User: The target is nucleoid-associated protein COB76_02835, from bacteria.

Target sequence: MDMAKMMQQAKVMQDKMQAMQAELANVEVTGQSGGGMVSVTMTCKGDMKNVTIAPEVMDPTDPDMVGDLVVAACNDAKSKADETLSERTKEMMSSMGLPSDIQLPM

Starting antibody Fv, with heavy chain (HC) and light chain (LC) each numbered sequentially: VH: QVQLQETGGGLVQPGASMKLSCKASGFTSTDHLPYWVRQRPGQGLEWVAWIQTVLDSTDYNDKVKGRATITRDTSSNTAYLQMSSLTSEDTAVYYCARYYLDDTYWGQGTTVTVSS VL: DIVLTQTPLTLPVSPGQRATISCRASQSLLFLGVNLLQWYQQKPGQPPKLLVYWASNLQSGVPARFSGSGSGTDFTLTIHPVEPEDFATYFCQQFGPGSITFGGGTKLEIK

The predicted pose of the binder on its target:
Amino acid sequence: MDMAKMMQQAKVMQDKMQAMQAELANVEVTGQSGGGMVSVTMTCKGDMKNVTIAPEVMDPTDPDMVGDLVVAACNDAKSKADETLSERTKEMMSSMGLPSDIQLPM
Amino acid sequence: QVQLQETGGGLVQPGASMKLSCKASGFTSTDHLPYWVRQRPGQGLEWVAWIQTVLDSTDYNDKVKGRATITRDTSSNTAYLQMSSLTSEDTAVYYCARYYLDDTYWGQGTTVTVSS
Amino acid sequence: DIVLTQTPLTLPVSPGQRATISCRASQSLLFLGVNLLQWYQQKPGQPPKLLVYWASNLQSGVPARFSGSGSGTDFTLTIHPVEPEDFATYFCQQFGPGSITFGGGTKLEIK
């Protein structure tokens, strides 16, 4: 392939990557723990939006349990956010005929 | 389950045009890359055309440039190959294919026969 | 304009033996650290089936007796041991930005 054509395609691809990242700032994922009794919502950029805690797990004699469940739900949400970004990136590479895990020069 | 189906093959006269269709089903995304490959009787595989969907860019084998057009309709998940000025050298089985996430998916092929 | 040259054109082997098929590219297929070469199997009346992607990665559902190796301009598909269902024609393919080209094919035949 002509090097100038490859550079033009790379520039268009960078613009598409930036647009995808901007869209992900608004995409929400939800993590859960305690069988769904604790639920955390965050964006794929990592902005926390909401925490929901079922009254059944709010035990004033064991506050560490609620804290542990919130941590677990946050980690679950973060994992789902990372997976969403990874999947969208791989699909973009695929639509250009590239290996799914290729790293483009910036 | 991904399935691809080509239609539009058949017998055509030299100098005529054809339009092949390839409907895809079972993909969860439209970010797959459509392309066409043909195989002449008793011969190997020959790429014909592709369309890079994010870049909205097409490319063609030199043997068909100027007389071939690949297009797609995202709403129906269908890709098309149109060729004009057909000759006996265009007689082949035409496969539609899709590239997606390091894998390729293929139809069963449609036969185009250009008889003089 | 990349040319892929496969050798041999016909490879007679007996079941249980090793088959080695070569693909040589007229230009390096290395792009951003990845060799843009794939291997396909085709049986009569069927579409090609992808065996190996990006030179050395075995596609899901393909038996471990298939393997791909090589880099740059020289690539190899190895089948060991050959099973009766492996008698078919094998193609290498460059797939990626700029071009898609196939090798001429290697017919694996029972000896």
């Amino acid at each position: 392939m002509d090097m100038a054509k490859m550079m033009q395609q790379a520039k268009v691809m960078q613009d598409k990557m930036q647009a995808m990242q901007a869209e992900l700032a608004n995409v929400e994922v939800t993590g859960q723990s305690g069988g769904g009794m604790v639920s955390v919502t965050m964006t794929c950029k990592g902005d926390m939006k909401n925490v929901t805690i079922a009254p059944e797990v709010m035990d004033p004699t064991d506050p560490d349990m609620v804290g542990d469940l919130v941590v677990a739900a946050c980690n679950d949400a973060k994992s789902k956010a990372d997976e969403t970004l990874s999947e969208r990136t791989k699909e973009m590479m695929s639509s250009m005929g590239l290996p799914s895990d290729i790293q483009l020069p910036m | 389950q991904v399935q691809l189906q080509e239609t539009g093959g058949g017998l055509v006269q030299p100098g005529a045009s054809m339009k092949l269709s390839c409907k895809a089903s079972g993909f969860t995304s439209t970010d797959h890359l459509p392309y066409w490959v043909r195989q002449r009787p008793g011969q190997g595989l020959e790429w014909v055309a592709w369309i890079q969907t994010v870049l909205d860019s097409t490319d063609y084998n030199d043997k068909v440039k100027g007389r071939a057009t690949i297009t797609r309709d995202t709403s129906s998940n269908t890709a098309y190959l149109q060729m004009s000025s057909l000759t006996s050298e265009d007689t082949a089985v035409y496969y539609c294919a899709r590239y997606y996430l390091d894998d390729t998916y293929w139809g069963q092929g449609t036969t185009v026969t250009v008889s003089s | 304009d990349i040319v892929l040259t496969q050798t041999p054109l016909t490879l007679p082997v007996s079941p249980g033996q090793r088959a080695t098929i070569s693909c040589r590219a007229s230009q390096s297929l290395l792009f951003l650290g990845v060799n843009l070469l794939q291997w396909y199997q085709q049986k009569p009346g069927q579409p090609p089936k992808l065996l190996v992607y990006w030179a050395s990665n075995l596609q899901s559902g393909v038996p471990a007796r298939f393997s791909g190796s090589g880099s740059g301009t020289d690539f190899t598909l190895t089948i060991h041991p050959v099973e009766p269902e492996d008698f078919a024609t094998y193609f290498c393919q460059q797939f990626g930005p700029g071009s898609i080209t196939f090798g001429g094919g290697t017919k694996l035949e029972i000896k």

Advisor: All structures and outcomes here come from computational prediction, and none is a laboratory measurement.

User: What happens with HC Leu101 to Gly?

Advisor: Predicted binding is sharply reduced. In CDR-H3, the leucine rests against the target's Lys90 while its backbone hydrogen-bonds to Ser94. The glycine variant cannot be placed reliably, so its contacts are unknown. Losing the side chain and making the loop more flexible could both contribute.

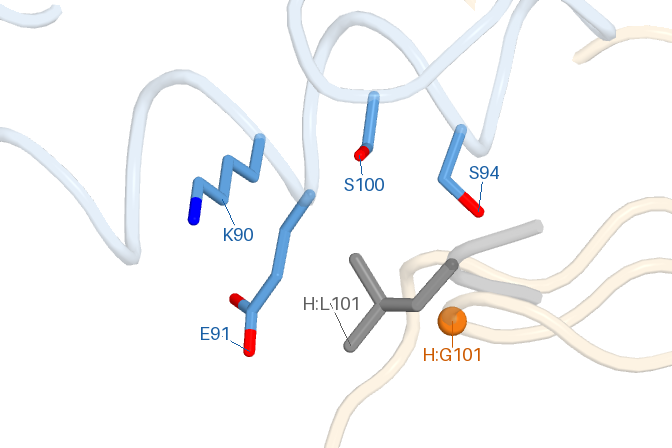
HC Leu101 to Gly, overlaid on the earlier pose near target Lys90 and Ser94, with the old side chain gray, the new residue orange and target residues blue. These views use one predicted model apiece and draw its polar contacts as dashes; only those that persist from model to model count as bonds in the text.

User: How about LC Leu32 to Phe, in CDR-L1?

Advisor: Predicted binding is essentially unchanged. Leucine touches Ile102, Leu104 and Pro105 near the end of the target chain. The larger ring keeps those contacts and reaches Met7 and Ala10 too, but HC Thr53 loses its backbone hydrogen bond to target Ser95. The extra hydrophobic contact brings no net gain.

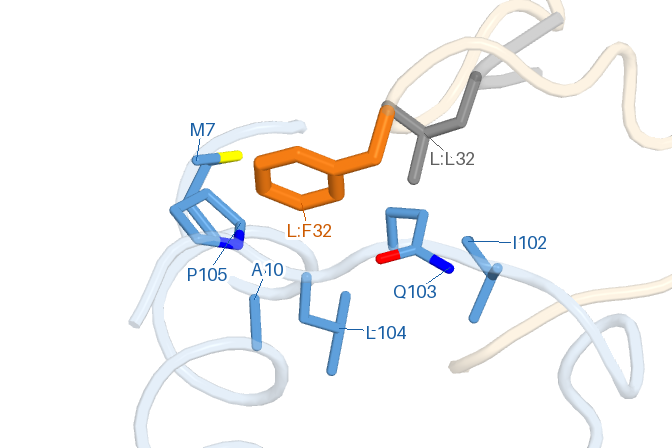
LC Leu32 to Phe, with target Met7, Ala10, Ile102, Leu104 and Pro105.

User: And HC Leu55 to Gln?

Advisor: This also leaves predicted binding about unchanged. The CDR-H2 leucine lies against target Val12 and Met96, whereas polar glutamine only grazes Val12. Elsewhere, HC Asp31 gains contact with target Ser95. The leucine's hydrophobic contacts appear dispensable.

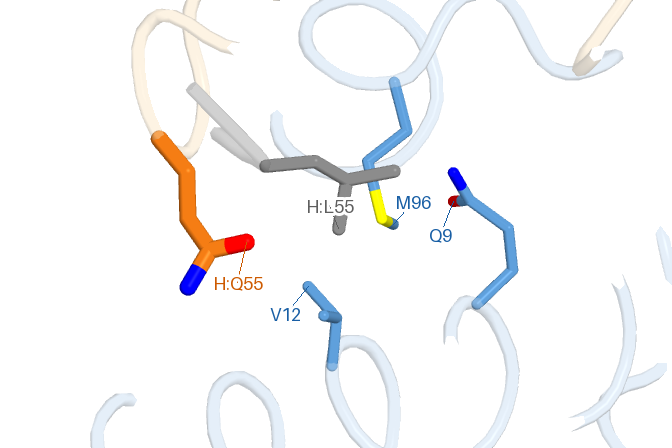
HC Leu55 to Gln, beside target Gln9, Val12 and Met96.

User: What does LC Leu32 to Ile do?

Advisor: It is expected neither to help nor to hurt. Isoleucine retains target Ile102 and Pro105 but lets go of Leu104, and the backbone bond between HC Thr53 and target Ser95 again disappears. Together with the phenylalanine result, this suggests the position accepts hydrophobic side chains of different shapes.

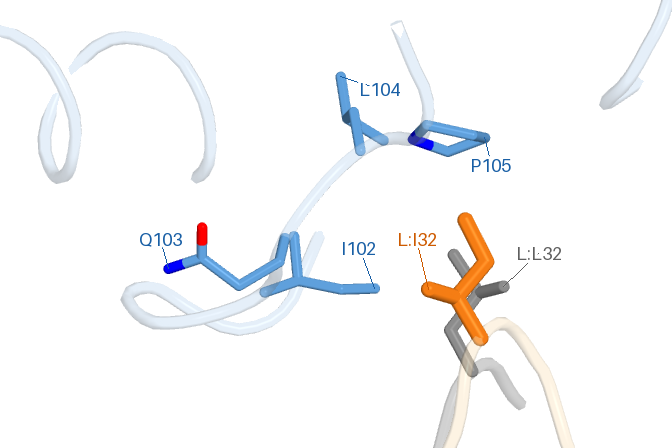
LC Leu32 to Ile, alongside target Ile102 through Pro105.

User: What about HC Asp102 to Gly, in CDR-H3?

Advisor: That is expected to hurt badly. The aspartate sits against target Ser100 and hydrogen-bonds to both its side chain and its backbone, a job well suited to a carboxylate. With glycine, no dependable complex emerges. The aspartate probably anchors this target loop, although added flexibility in CDR-H3 may matter too.

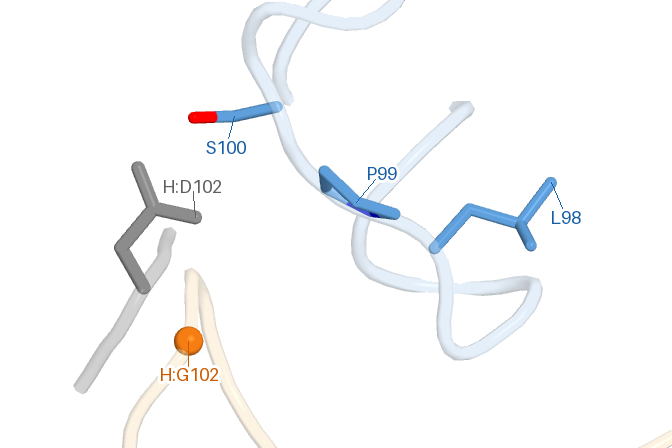
HC Asp102 to Gly, near target Leu98, Pro99 and Ser100.

User: How does HC Asp31 to Ser fare?

Advisor: Predicted binding is improved, and this design becomes the baseline. The CDR-H1 aspartate presses its negative charge close to the target's Glu91, which is also negative. Serine stays in contact but offers a hydrogen bond instead, and it preserves the backbone bond to target Ser95. Nearby HC Ser29 now bonds to Glu91 as well. The likely benefit is the exchange of charge repulsion for neutral hydrogen-bond donors.

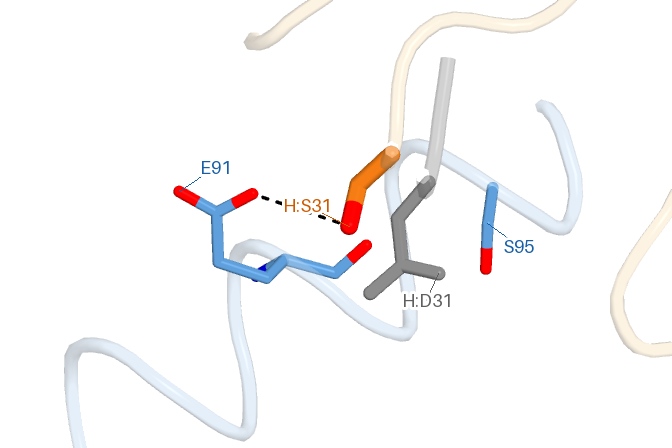
HC Asp31 to Ser, with target Glu91 and Ser95.

User: With Ser31 in place, what does HC Tyr99 to Met do?

Advisor: Predicted binding is greatly reduced. This CDR-H3 tyrosine lies across target Ser94, Gly97 and Leu98 and hydrogen-bonds to the Leu98 backbone. Methionine keeps only the Gly97 contact. Some new contacts form elsewhere, but HC Ser31 loses its bonds to target Glu91 and Ser95. A flexible chain without a hydroxyl seems unable to hold the surrounding interface in position.

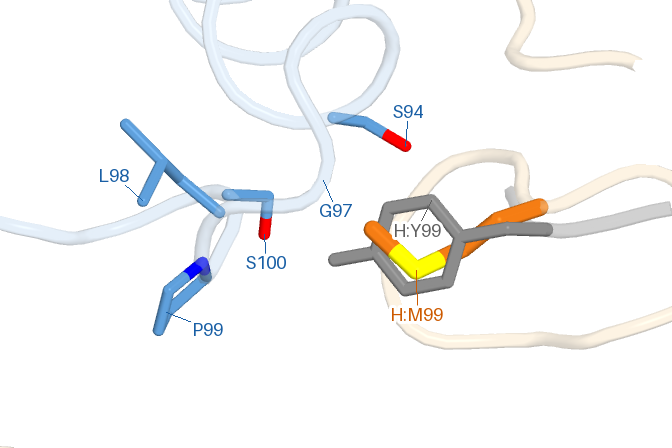
HC Tyr99 to Met, facing target Ser94 and Gly97 through Ser100.

User: And next door, HC Tyr100 to Gln?

Advisor: It is expected to hurt. Tyrosine both touches and hydrogen-bonds to target Glu91, while glutamine merely brushes Ser94. HC Ser29 and Ser31 also lose their bonds to Glu91, and Ser31 its backbone bond to Ser95. Glutamine can donate hydrogen bonds too, so the tyrosine's reach and rigid ring may be what supports this network.

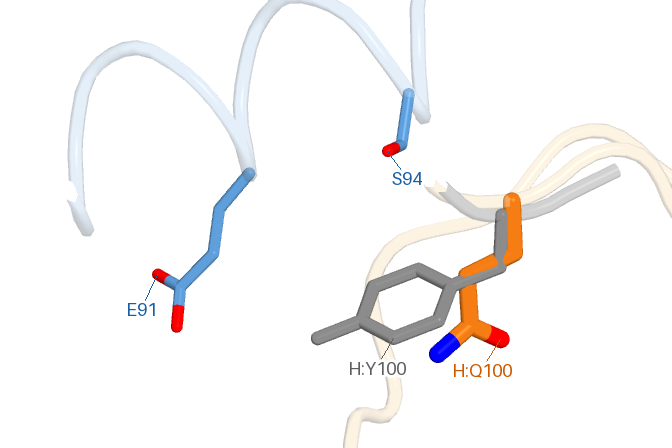
HC Tyr100 to Gln, near target Glu91 and Ser94.

User: What comes of LC Gly96 to His, in CDR-L3?

Advisor: Predicted binding is reduced. Glycine makes only glancing contact with target Gly97, and histidine finds no consistent partner. HC Leu55 shifts from target Met13 to Lys16, while contacts fade between HC Asp102 and target Ser100, and between LC Val34 and target Ile102. The local contacts explain little; perhaps the loop needs glycine's small size or backbone freedom.

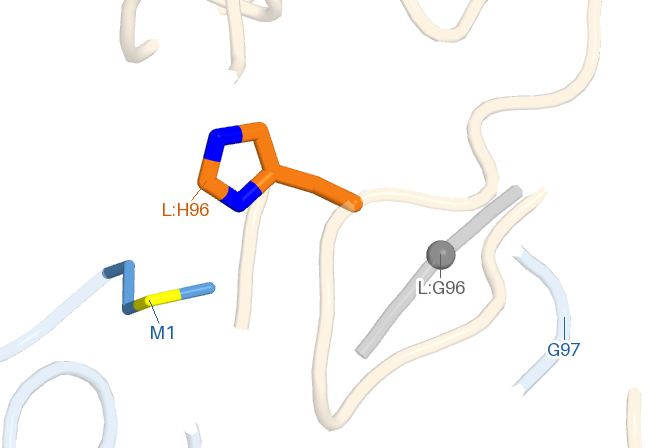
LC Gly96 to His, with target Met1 and Gly97.

User: How about HC Tyr99 to Arg?

Advisor: The expected effect is to hurt severely. Arginine touches target Gly97 and hydrogen-bonds to the backbones of Gly97 and Leu98, but gives up the tyrosine's packing against Ser94 and Leu98. As with methionine, new contacts appear elsewhere while HC Ser31 loses its bonds to target Glu91 and Ser95. Hydrogen bonding alone apparently cannot replace the ring, and the added charge may be unwelcome.

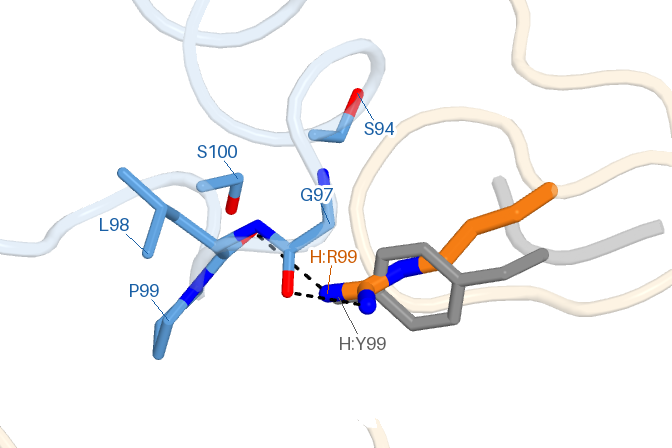
HC Tyr99 to Arg, beside target Ser94, Gly97 and Leu98.

User: What happens with HC Leu101 to Thr?

Advisor: Predicted binding is reduced by a wide margin. The backbone bond to target Ser94 survives, but the shorter, more polar threonine no longer reaches Lys90. HC Ser29 and Ser31 lose their bonds to target Glu91, and HC Val54 leaves Lys16. Considered alongside glycine, this suggests that leucine's nonpolar bulk matters, plausibly by covering the hydrocarbon stretch of the lysine.

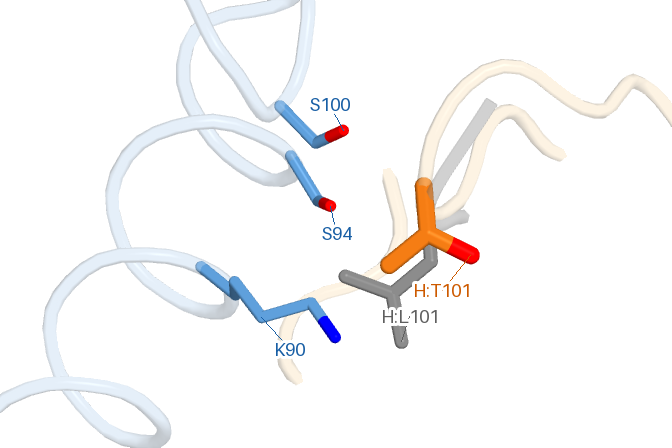
HC Leu101 to Thr, near target Lys90, Ser94 and Ser100.

User: And HC Leu55 to Asn?

Advisor: This is expected to help, and it joins Ser31 in the baseline. Leucine touches target Val12 and Met13 in the preceding design, while asparagine only skims Val12. The gains lie elsewhere: HC Trp50 meets target Gly97, and HC Val54 forms a backbone hydrogen bond with Ser95. Meanwhile, LC Leu32 loses target Leu104 and LC Val34 loses Ile102.

Asparagine may let CDR-H2 settle more favorably against the target. Polarity alone is an unlikely explanation, since glutamine makes little difference, though that trial lacks Ser31.

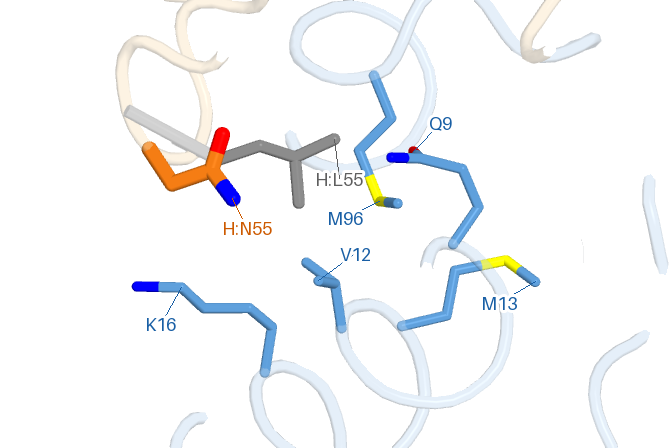
HC Leu55 to Asn, with target Val12, Met13, Lys16 and Met96.

User: On that baseline, what does HC Tyr99 to Phe do?

Advisor: Predicted binding is heavily reduced. Phenylalanine keeps the ring but lacks the hydroxyl, the group able to bond to the target's Leu98 backbone. The prediction gives no trustworthy arrangement, so new contacts cannot be read. Given the arginine result, the site seems to need the ring and the hydrogen bond together.

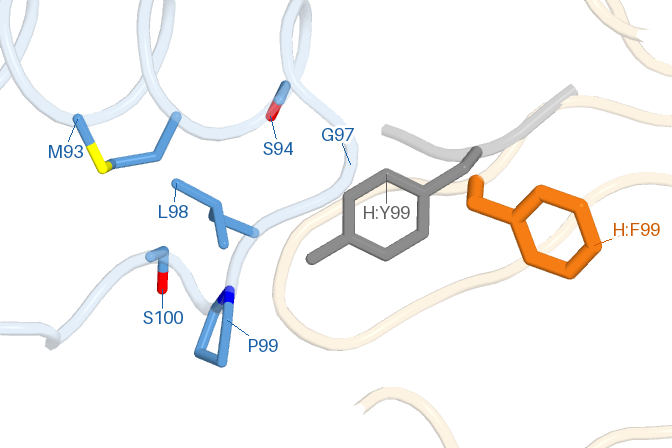
HC Tyr99 to Phe, overlaid on the earlier pose near target Ser94, Gly97 and Leu98.

User: What about HC Tyr99 to Leu?

Advisor: It is expected to hurt a great deal. Leucine has neither the flat face that tyrosine lays across target Ser94, Gly97 and Leu98 nor its hydroxyl, and the placement of the complex is again uncertain. As methionine also suggests, hydrophobicity is not enough here.

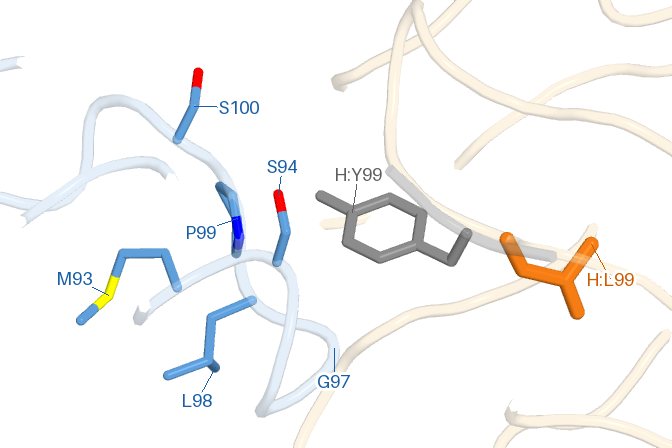
HC Tyr99 to Leu, overlaid on the earlier pose beside target Met93, Ser94, Gly97 and Leu98.

User: How does LC Gln27 to Pro fare, in CDR-L1?

Advisor: Predicted binding is more or less unchanged, so the baseline keeps glutamine. Proline turns a faint contact with target Met1 into a fuller one, and LC Val34 regains target Ile102. A chain terminus is often mobile, which may be why contact with Met1 adds little.

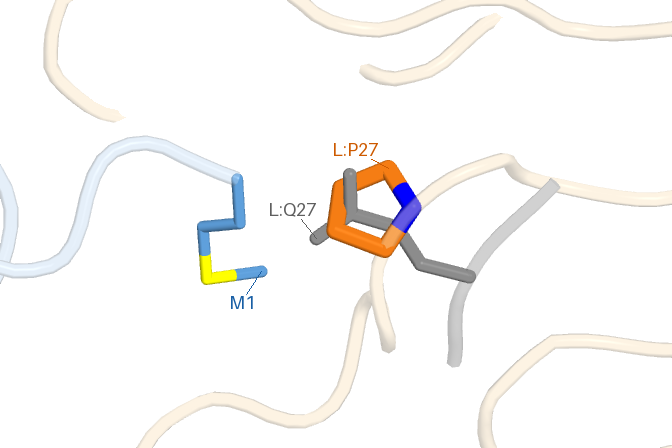
LC Gln27 to Pro, next to target Met1.

User: And LC Phe95 to Leu, in CDR-L3?

Advisor: Predicted binding is reduced. Phenylalanine rests against target Gly97, which leucine scarcely reaches. HC Trp50 also loses Gly97, although HC Val54 gains a hydrogen bond from its backbone to target Lys16. Glycine leaves the target's backbone exposed, and a flat ring probably covers it better than a branched chain.

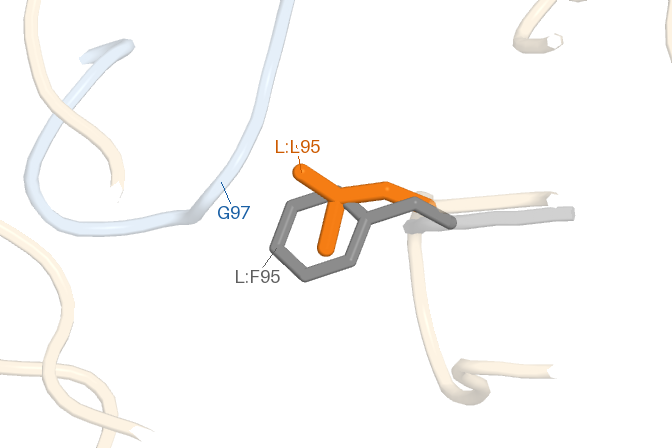
LC Phe95 to Leu, facing target Gly97.

User: Which design is best overall?

Advisor: It carries HC Asp31 to Ser and HC Leu55 to Asn. Its predicted binding is improved over the start, with moderate confidence in the modelled interface.

Final sequence: VH: QVQLQETGGGLVQPGASMKLSCKASGFTSTSHLPYWVRQRPGQGLEWVAWIQTVNDSTDYNDKVKGRATITRDTSSNTAYLQMSSLTSEDTAVYYCARYYLDDTYWGQGTTVTVSS VL: DIVLTQTPLTLPVSPGQRATISCRASQSLLFLGVNLLQWYQQKPGQPPKLLVYWASNLQSGVPARFSGSGSGTDFTLTIHPVEPEDFATYFCQQFGPGSITFGGGTKLEIK

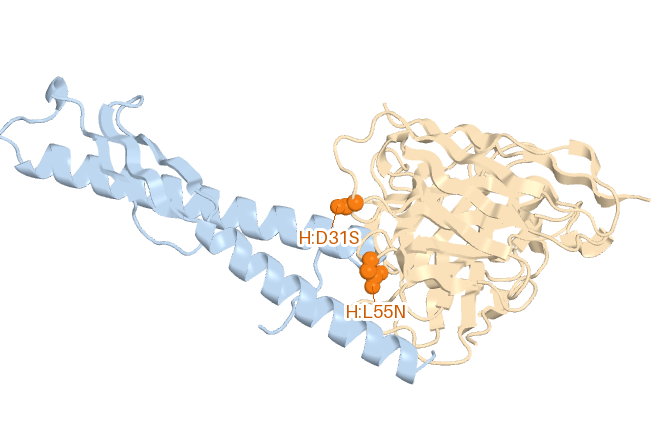
The whole final complex, with the target pale blue, the binder pale orange and the side chains that differ from the start as orange spheres.

User: What does this target want from a binder?

Advisor: The predictions favor a close fit along the target's Lys90 to Ser100, where a helix runs into a loop. CDR-H3 carries much of it. HC Tyr99 supplies a ring and a hydroxyl for the target backbone around Leu98, and Tyr100 reaches Glu91. HC Leu101 offers nonpolar bulk to Lys90, and Asp102 accepts hydrogen bonds from Ser100.

Around that core, the predictions favor a neutral donor at HC Ser31 facing target Glu91, an aromatic ring at LC Phe95 over target Gly97, glycine at LC position 96, and asparagine over leucine at HC position 55. LC positions 27 and 32 tolerate the edits tried, but extra contact with the target's ends brings no predicted gain.

The changes to avoid are a negative charge beside target Glu91, replacing HC Tyr99 even with phenylalanine, trimming the other CDR-H3 contact residues, and adding bulk at LC Gly96.